Engineer: The target is an LSM domain-containing protein from Hexamita inflata, possibly just one domain of it: MKLLSFLQGLKNQRVKIELKSHYVIEGTVSNVDAYMNVFLLNATIFNNGNELQKVDTIAIRGSTIADVQFSDDFNVDLYLSKAYSKEQAKQK

The starting design is a nanobody: DVQLVESGGGLVQPGGSLRLSCAASESISSDTLIAWYRQGPGEQRELVAVITDEGMGFYADSVKGRFTISRDNAKNMVYLLMSNLRPEDTAVYYCNRDPDGPWGQGTQVTVSS

Backbone model:
């Protein structure tokens, strides 16, 4: 799977994104576009562990991302197992 | 089916480092995501890190800043560099590309003084 496809799989998941600038942005992924811009809803911006501000929406360029920390709710197995994902979709 | 074989585990002191290796039996294509998991004694298997075909790592909260996942597609290898190891990192470590498929034997990491 390509990075873009994996990032798009995070849609509707709450994530913590660390930028190369060391800012951290925590929010819910609403969209990832073809240029790897990650759009977060209800985001909180941190610097050095301190909350700087909350914003309703923010766009993050993929090239600025150093790491993505995912929450316990993210079901990675769905994105690793294509057969499993197709089977679950058919059961709906 | 691609078989993945884990190696590189061992006994290490707290604060130490190890590099785990995941060798694939076939070429790792650009469409393949590889994940490292671990299972401690009496615990459920938990996800540690994922690497994309472009080399970006995704990390569970418990290992961020201490572990680095990387890959060498020419050698069909994925690595997990573990640093600042703690007793809580003691587990059997597995690499996998399809959680519905068979799991390898894993490689034991023991962090003890």
């Amino acid at each position: 799977m390509k990075l873009l496809s994996f990032l798009q799989g995070l849609k509707n998941q709450r994530v913590k994104i660390e930028l190369k600038s060391h800012y951290v942005i925590e929010g819910t992924v609403s969209n990832v576009d073809a240029y790897m811009n990650v759009f977060l809803l209800n985001a909180t911006i941190f610097n050095n562990g301190n909350e700087l501000q909350k914003v309703d929406t923010i766009a993050i360029r993929g090239s600025t991302i150093a790491d993505v920390q995912f929450s316990d709710d993210f079901n990675v197995d769905l994105y690793l197992s294509k057969a499993y994902s197709k089977e679950q979709a058919k059961q709906k | 089916d691609v078989q993945l074989v884990e190696s590189g585990g061992g006994l290490v002191q707290p604060g130490g480092s190890l590099r785990l290796s995941c060798a694939a039996s076939e070429s790792i294509s650009s469409d393949t995501l590889i994940a490292w998991y671990r299972q401690g004694p009496g615990e459920q298997r938990e996800l540690v890190a994922v690497i994309t075909d472009e080399g970006m790592g995704f990390y569970a909260d418990s290992v961020k800043g201490r572990f680095t996942i990387s890959r060498d597609n020419a050698k069909n290898m994925v690595y997990l560099l573990m640093s600042n190891l703690r007793p809580e990192d003691t587990a059997v470590y597995y690499c996998n590309r399809d959680p519905d498929g068979p799991w390898g034997q894993g490689t034991q990491v023991t962090v003890s003084s």

How does it sit?

Analyst: Every structure and binding effect here is inferred by computation, not observed. Numbering runs sequentially along each chain, without an antibody scheme. The binder's F58, in CDR2, rests against the target's helical L3, F6 and L7 and strand residues V68 and F70. Beside it, binder Y59 forms a backbone hydrogen bond with V68. CDR1 and framework residues add contacts, and CDR3 reaches the target helix carrying D77, L80 and S81. Mutations always refer to the binder.

Engineer: Would D53W/E54M/F58Y/Y59L bind less well than the start?

Analyst: Yes, less well by prediction, and without a reliable pose, so its contacts are unknown. These CDR2 mutations replace acids near target L3, trim Y59 and add a hydroxyl to F58, which may suit its nonpolar surroundings poorly.

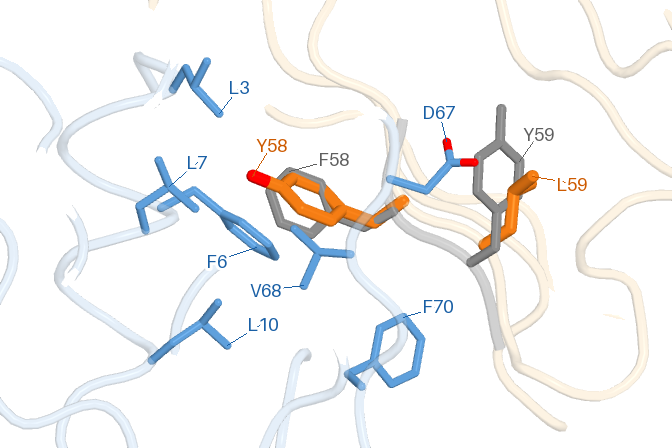
F58Y/Y59L is overlaid on the starting pose near target F6, V68 and F70, with old side chains gray, new ones orange and target residues blue. These views use one predicted model apiece and draw its polar contacts as dashes; the text counts only contacts that most of the models share.

Engineer: What does F58L/Y59W/R97Y do to the strength of the complex?

Analyst: It is predicted to weaken it, leaving the placement uncertain. Binder R97 has no steady contact to lose. Leucine keeps position 58 hydrophobic but may not span the target's helix and strand as phenylalanine does.

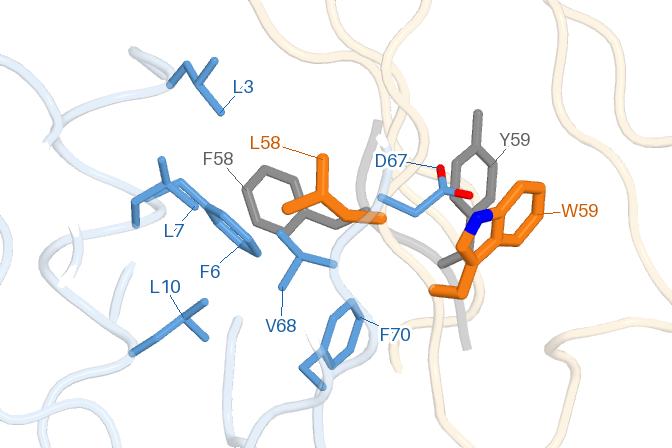
F58L/Y59W is shown with target L3, F6, V68 and F70.

Engineer: Does S30D/T32D/M56F/P99G make the binder stickier?

Analyst: No, less sticky in the model, with no dependable pose. The CDR1 acids replace residues without steady contacts. Binder M56 only grazes target I65, so a rigid ring might not fit there, while P99G removes a ring lying against D77, L80 and S81.

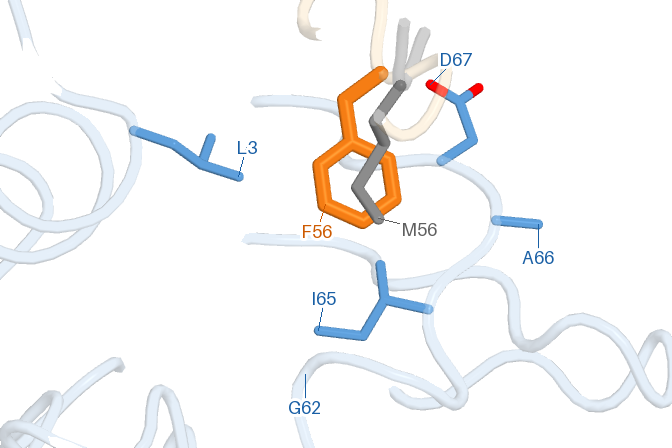
M56F is shown with target L3, I65 and A66.

Engineer: Assess whether D31Y/Y59F damages binding.

Analyst: It does; predicted binding suffers and the pose is unresolved. Binder D31 only brushes target M1 and K2, and phenylalanine at 59 could still make the backbone bond to V68, so the contacts offer no clear explanation.

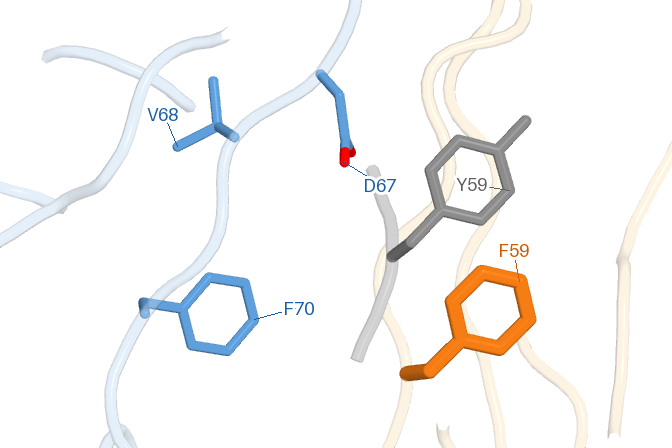
Y59F is shown with target D67, V68 and F70.

Engineer: How does L33Y/A35L/F58K/P99A stack up against the start?

Analyst: Behind it, as computed, with no trustworthy pose. F58K brings a charge to a hydrophobic patch, a plausible cost. But the mutant also enlarges binder residues 33 and 35 and shrinks 99, all near target L80.

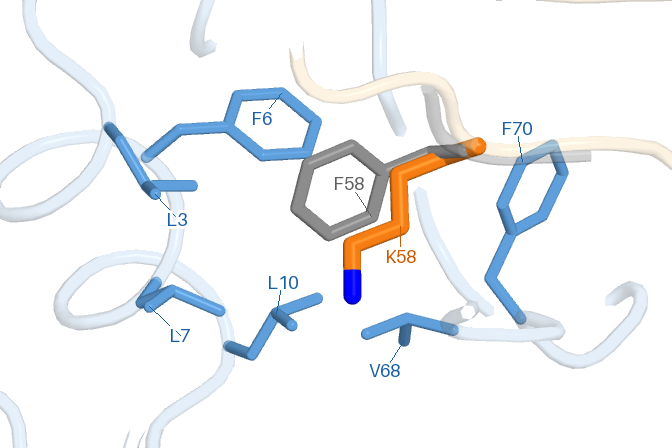
F58K is overlaid on the starting pose near target L3, F6 and F70.

Engineer: Does G57I/D100E weaken or strengthen the grip?

Analyst: It is expected to weaken it, and the binder cannot be placed reliably. A branched isoleucine beside target D67 and V68 may hinder the backbone's approach. Lengthening binder D100 could also disturb its hydrogen bond to target S81.

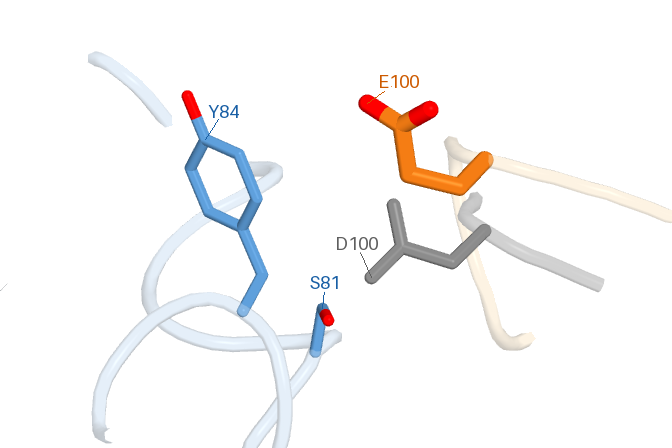
D100E is overlaid on the starting pose near target S81 and Y84.

Engineer: Would E54D/G57K/P99G bind less well than the start?

Analyst: No, it is predicted to bind better, and becomes the current lead. Where glycine barely reached the target, K57 makes backbone hydrogen bonds with A66 and V68. Binder D54 lets go of L3, and G99 only brushes L80.

Elsewhere, binder Y37 trades its bond to D77 for contact with L80, L47 gains F6, and S62 bonds to D72. Binder Y59 stops resting on D67, and K64 loses its salt bridge to E18. Better pairing with the target's strand may outweigh the losses, though no mutation is isolated.

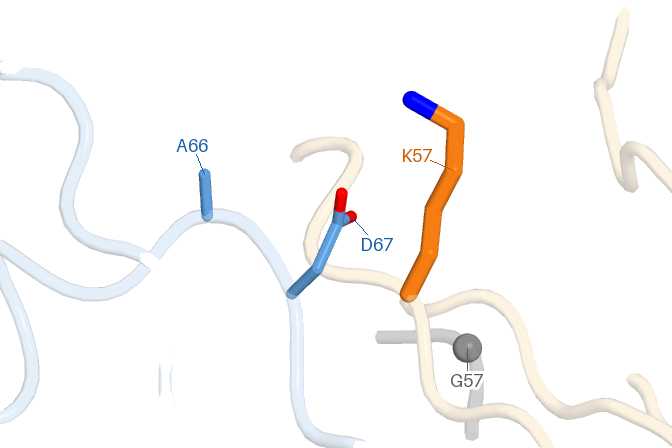
G57K is shown with target A66 and D67.

Engineer: What does M56V/F58I/D100M do to the strength of the complex?

Analyst: It weakens it greatly in the prediction, with no reliable pose. In the current lead, M56 lies against target L3 and I65, and D100 against Y84. Shorter, branched side chains at 56 and 58 may leave the hydrophobic patch underfilled.

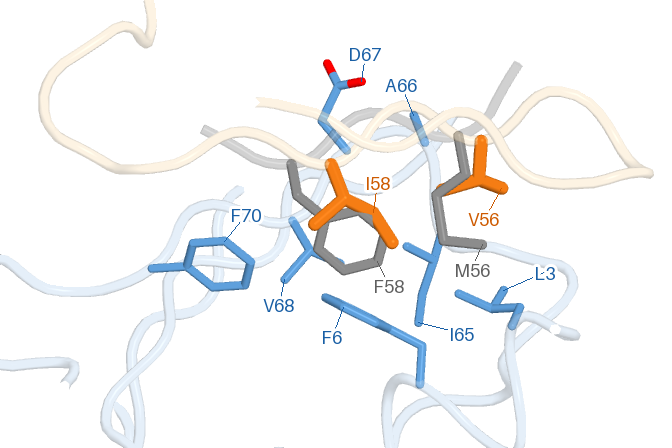
F58I/M56V is shown with target L3, F6, I65 and F70.

Engineer: Does G55K/D98Q/G99L make the binder stickier?

Analyst: No, the modelled binder is far less sticky, its position uncertain. Binder G55 just reaches target A66, while D98 and G99 skim L80. Such light contacts explain little, but replacing glycines might strain the loops.

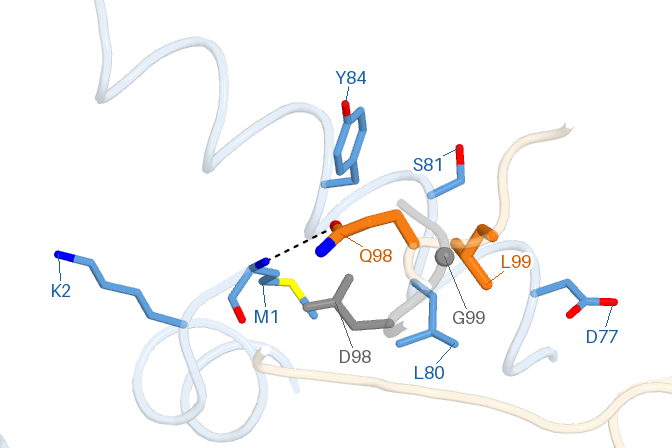
D98Q/G99L is shown with target M1, K2 and L80.

Engineer: Assess whether M56I/D98G damages binding.

Analyst: It does; computed binding suffers. Methionine's packing against target L3 and I65 gives way to isoleucine's glancing contacts with L3, G62, I65 and A66. Binder G98 only brushes M1, where aspartate lay near K2 and L80. Losing an acid near the target's positively charged N-terminus may matter.

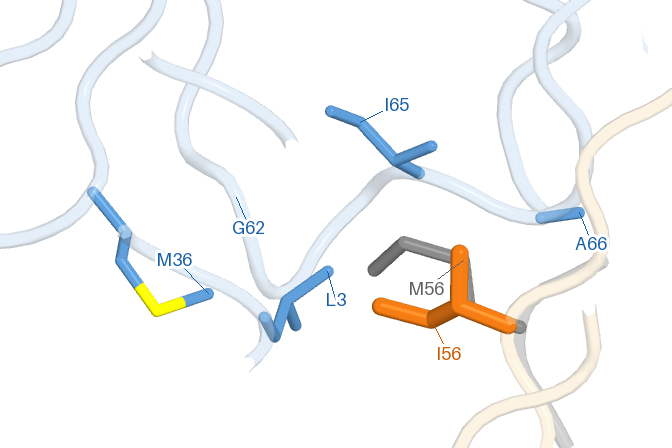
M56I is shown with target L3, G62, I65 and A66.

Engineer: How does L33F/Y59G/D98E/G99R stack up against the current lead?

Analyst: Far behind by prediction, with no settled pose. Binder Y59 now pairs its backbone with target V68 and F70, and flexible glycine could loosen that stretch. Phenylalanine at 33 might crowd target L3, and CDR3 gains bulk near L80.

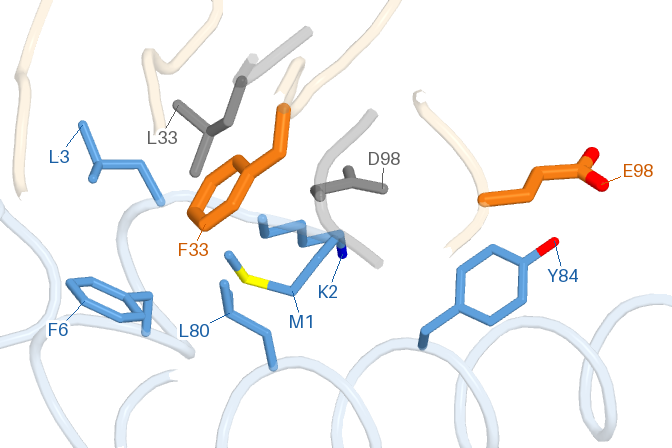
L33F/D98E is shown with target M1, K2, L3 and F6.

Engineer: Does F58K/Y59I/D98S/D100P weaken or strengthen the grip?

Analyst: The predicted grip is much weaker and the pose doubtful. Both aromatic residues along the target's strand go, with lysine again facing hydrophobic side chains. CDR3 also loses its acids near target K2 and Y84, so the cause could lie in either loop.

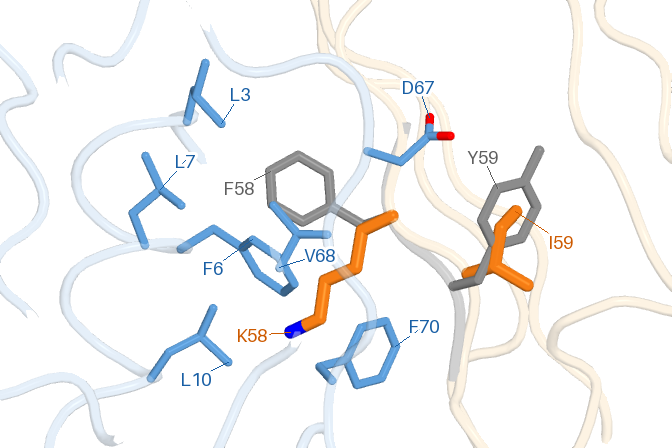
F58K/Y59I is overlaid on the lead's pose near target F6, V68 and F70.

Engineer: Would L33I/D98S/D100Y bind less well than the current lead?

Analyst: Yes, far less well in the model, and without a dependable pose, although CDR2 is intact. Isoleucine may meet target L3 differently from leucine, or CDR3 may need its acids.

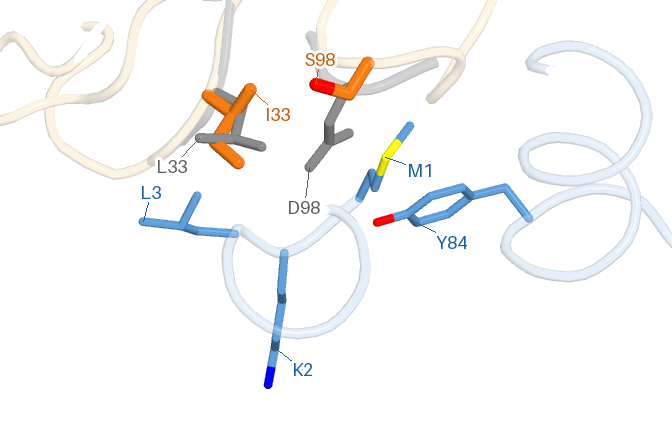
D98S/L33I is overlaid on the lead's pose near target M1, K2 and L3.

Engineer: What does F58H/D98G/G99A/D100T do to the strength of the complex?

Analyst: It is computed to weaken it sharply, leaving the placement unclear. Histidine keeps a ring at 58, but a smaller, polar one, probably a poor match for target F6 and F70. The accompanying CDR3 mutations prevent a firm attribution.

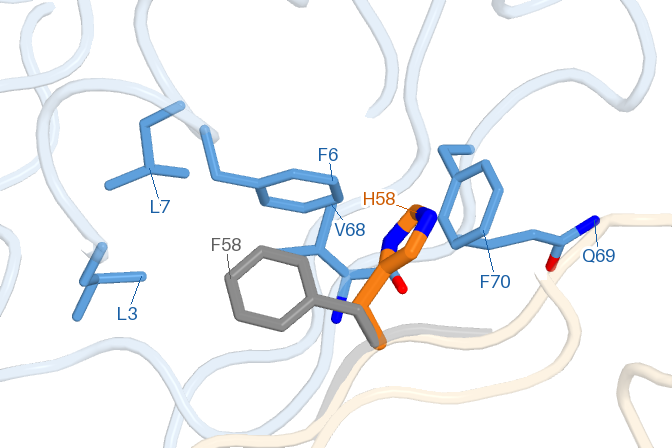
F58H is overlaid on the lead's pose near target F6, V68 and F70.

Engineer: Does L33T/T52L/K57Y/G99V make the binder stickier?

Analyst: No, it is expected to be much less sticky, with no reliable pose. Binder L33 and T52 both rest on target L3, so shrinking one and enlarging the other may spoil that fit. Tyrosine could keep K57's backbone bonds in principle, but drops a positive charge near target D67.

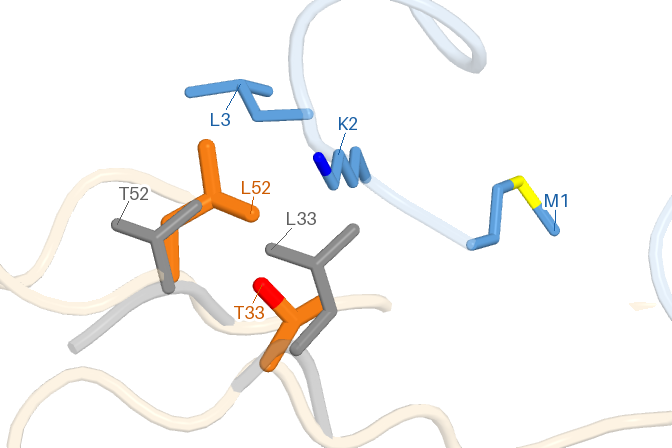
L33T/T52L is overlaid on the lead's pose near target M1, K2 and L3.

Engineer: Assess whether T52S/M56I damages binding.

Analyst: It doesn't; predicted binding improves greatly, making this the current lead. Binder S52 still rests on target L3, with one methyl group fewer. I56 replaces methionine's packing with the same light contacts as in M56I/D98G, which fared worse. That suggests the smaller residue at 52, keeping D98, or both make the difference, though the contacts alone don't explain so large a gain.

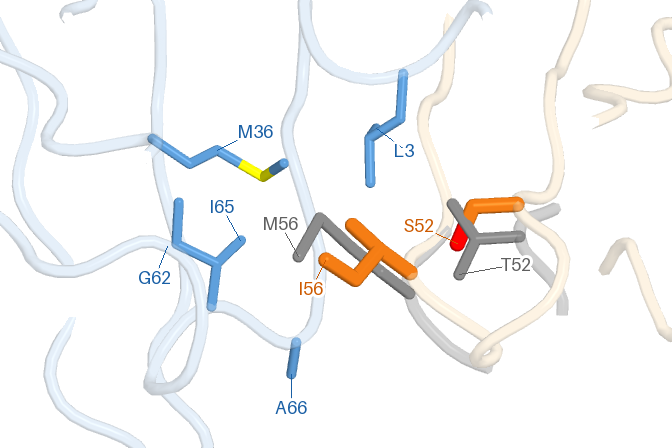
M56I/T52S is shown with target L3, G62, I65 and A66.

Engineer: How does L33W/D100E stack up against the current lead?

Analyst: Far behind, as modelled, and its pose is uncertain. Binder D100 now has no steady contact, whereas L33 nestles against target K2, L3 and F6. Tryptophan may be too large there, although D100E also appeared in an earlier losing mutant.

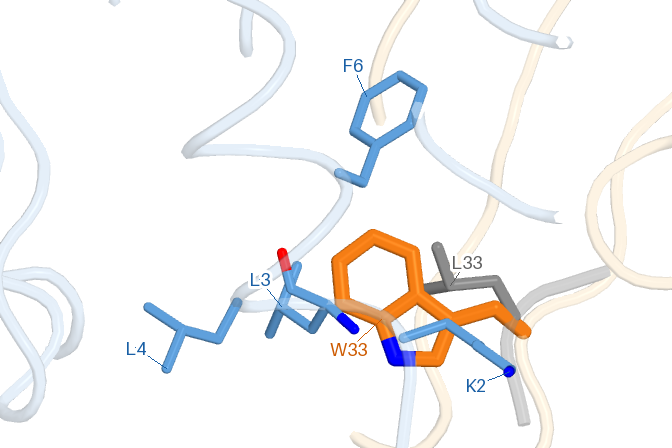
L33W is overlaid on the lead's pose near target K2, L3 and F6.

Engineer: Does D31T/T32D/V50A/S52A weaken or strengthen the grip?

Analyst: It strengthens the predicted grip and becomes the current lead. Binder T31 brushes target L3 as well as M1 and K2, and D32 newly grazes M1 and K2. A52 stays against L3, while A50 gives up valine's contact with F6.

Binder I56 settles onto I65, but L33 loses K2, D61 loses a backbone bond to D72, and E46 comes near that same acid. Small side chains at 50 and 52 may let the surfaces seat better, though the credit cannot be divided.

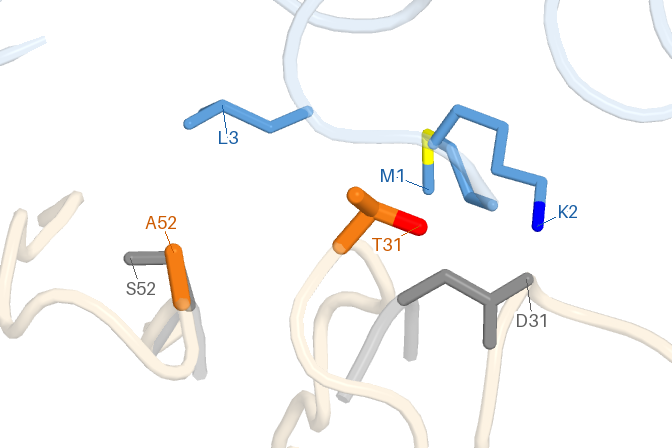
D31T/S52A is shown with target M1, K2 and L3.

Engineer: Would T31D/I34T/I56F/K57T bind less well than the current lead?

Analyst: Yes, far less well by prediction, with no trustworthy pose. Phenylalanine at 56 may again fit poorly against target I65, and threonine at 57 may disturb pairing with A66 and V68. In CDR1, T31D puts an acid beside D32, and I34T alters a residue with no steady target contact.

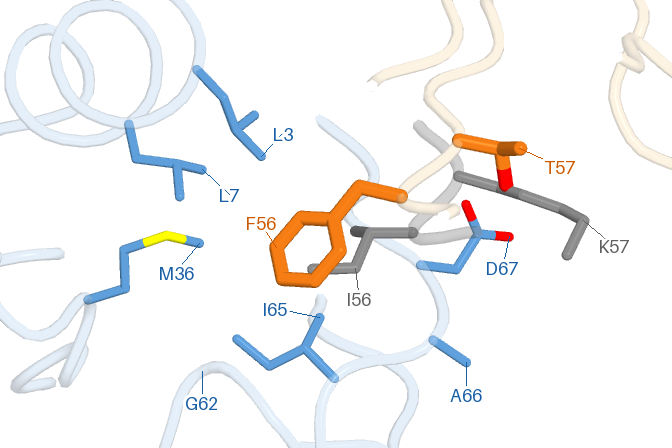
I56F/K57T is shown with target L3, I65, A66 and D67.

Engineer: Which design is best overall?

Analyst: The one carrying D31T/T32D/V50A/T52A/E54D/M56I/G57K/P99G, which has a confidently modelled interface and is predicted to bind far better than the start: DVQLVESGGGLVQPGGSLRLSCAASESISSTDLIAWYRQGPGEQRELVAAIADDGIKFYADSVKGRFTISRDNAKNMVYLLMSNLRPEDTAVYYCNRDGDGPWGQGTQVTVSS

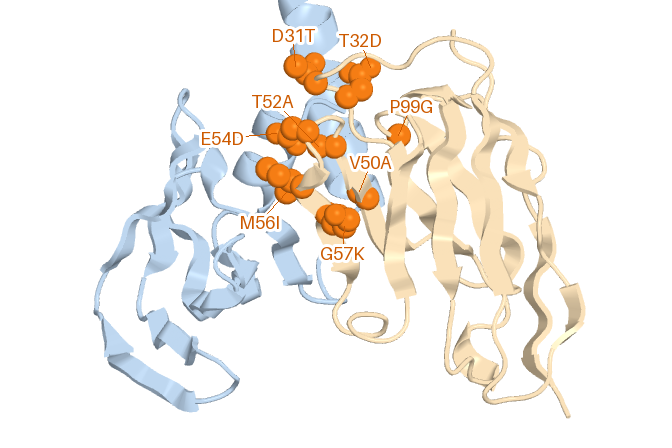
The final complex shows the target in pale blue and the binder in pale orange, with side chains that differ from the start as orange spheres.

Engineer: What does this target want from a binder?

Analyst: The predictions favor backbone pairing with target A66, V68 and F70, supplied by binder K57, Y59 and D61, next to a covered hydrophobic patch. Binder F58 spans target L3, F6, L7, V68 and F70, with L33 and L47 flanking it. A small residue suits 52 against L3, and an aliphatic one suits 56 against I65. Around the rim, binder D98 hydrogen-bonds to target M1 and S62 to D72, while R45 and K64 form salt bridges with D77 and D67.

They argue against replacing binder L33, F58, Y59 or D98, and against an aromatic ring at 56 or bulk at 99. Every such mutant loses ground, but each carries other mutations too, so these remain inferences about individual positions.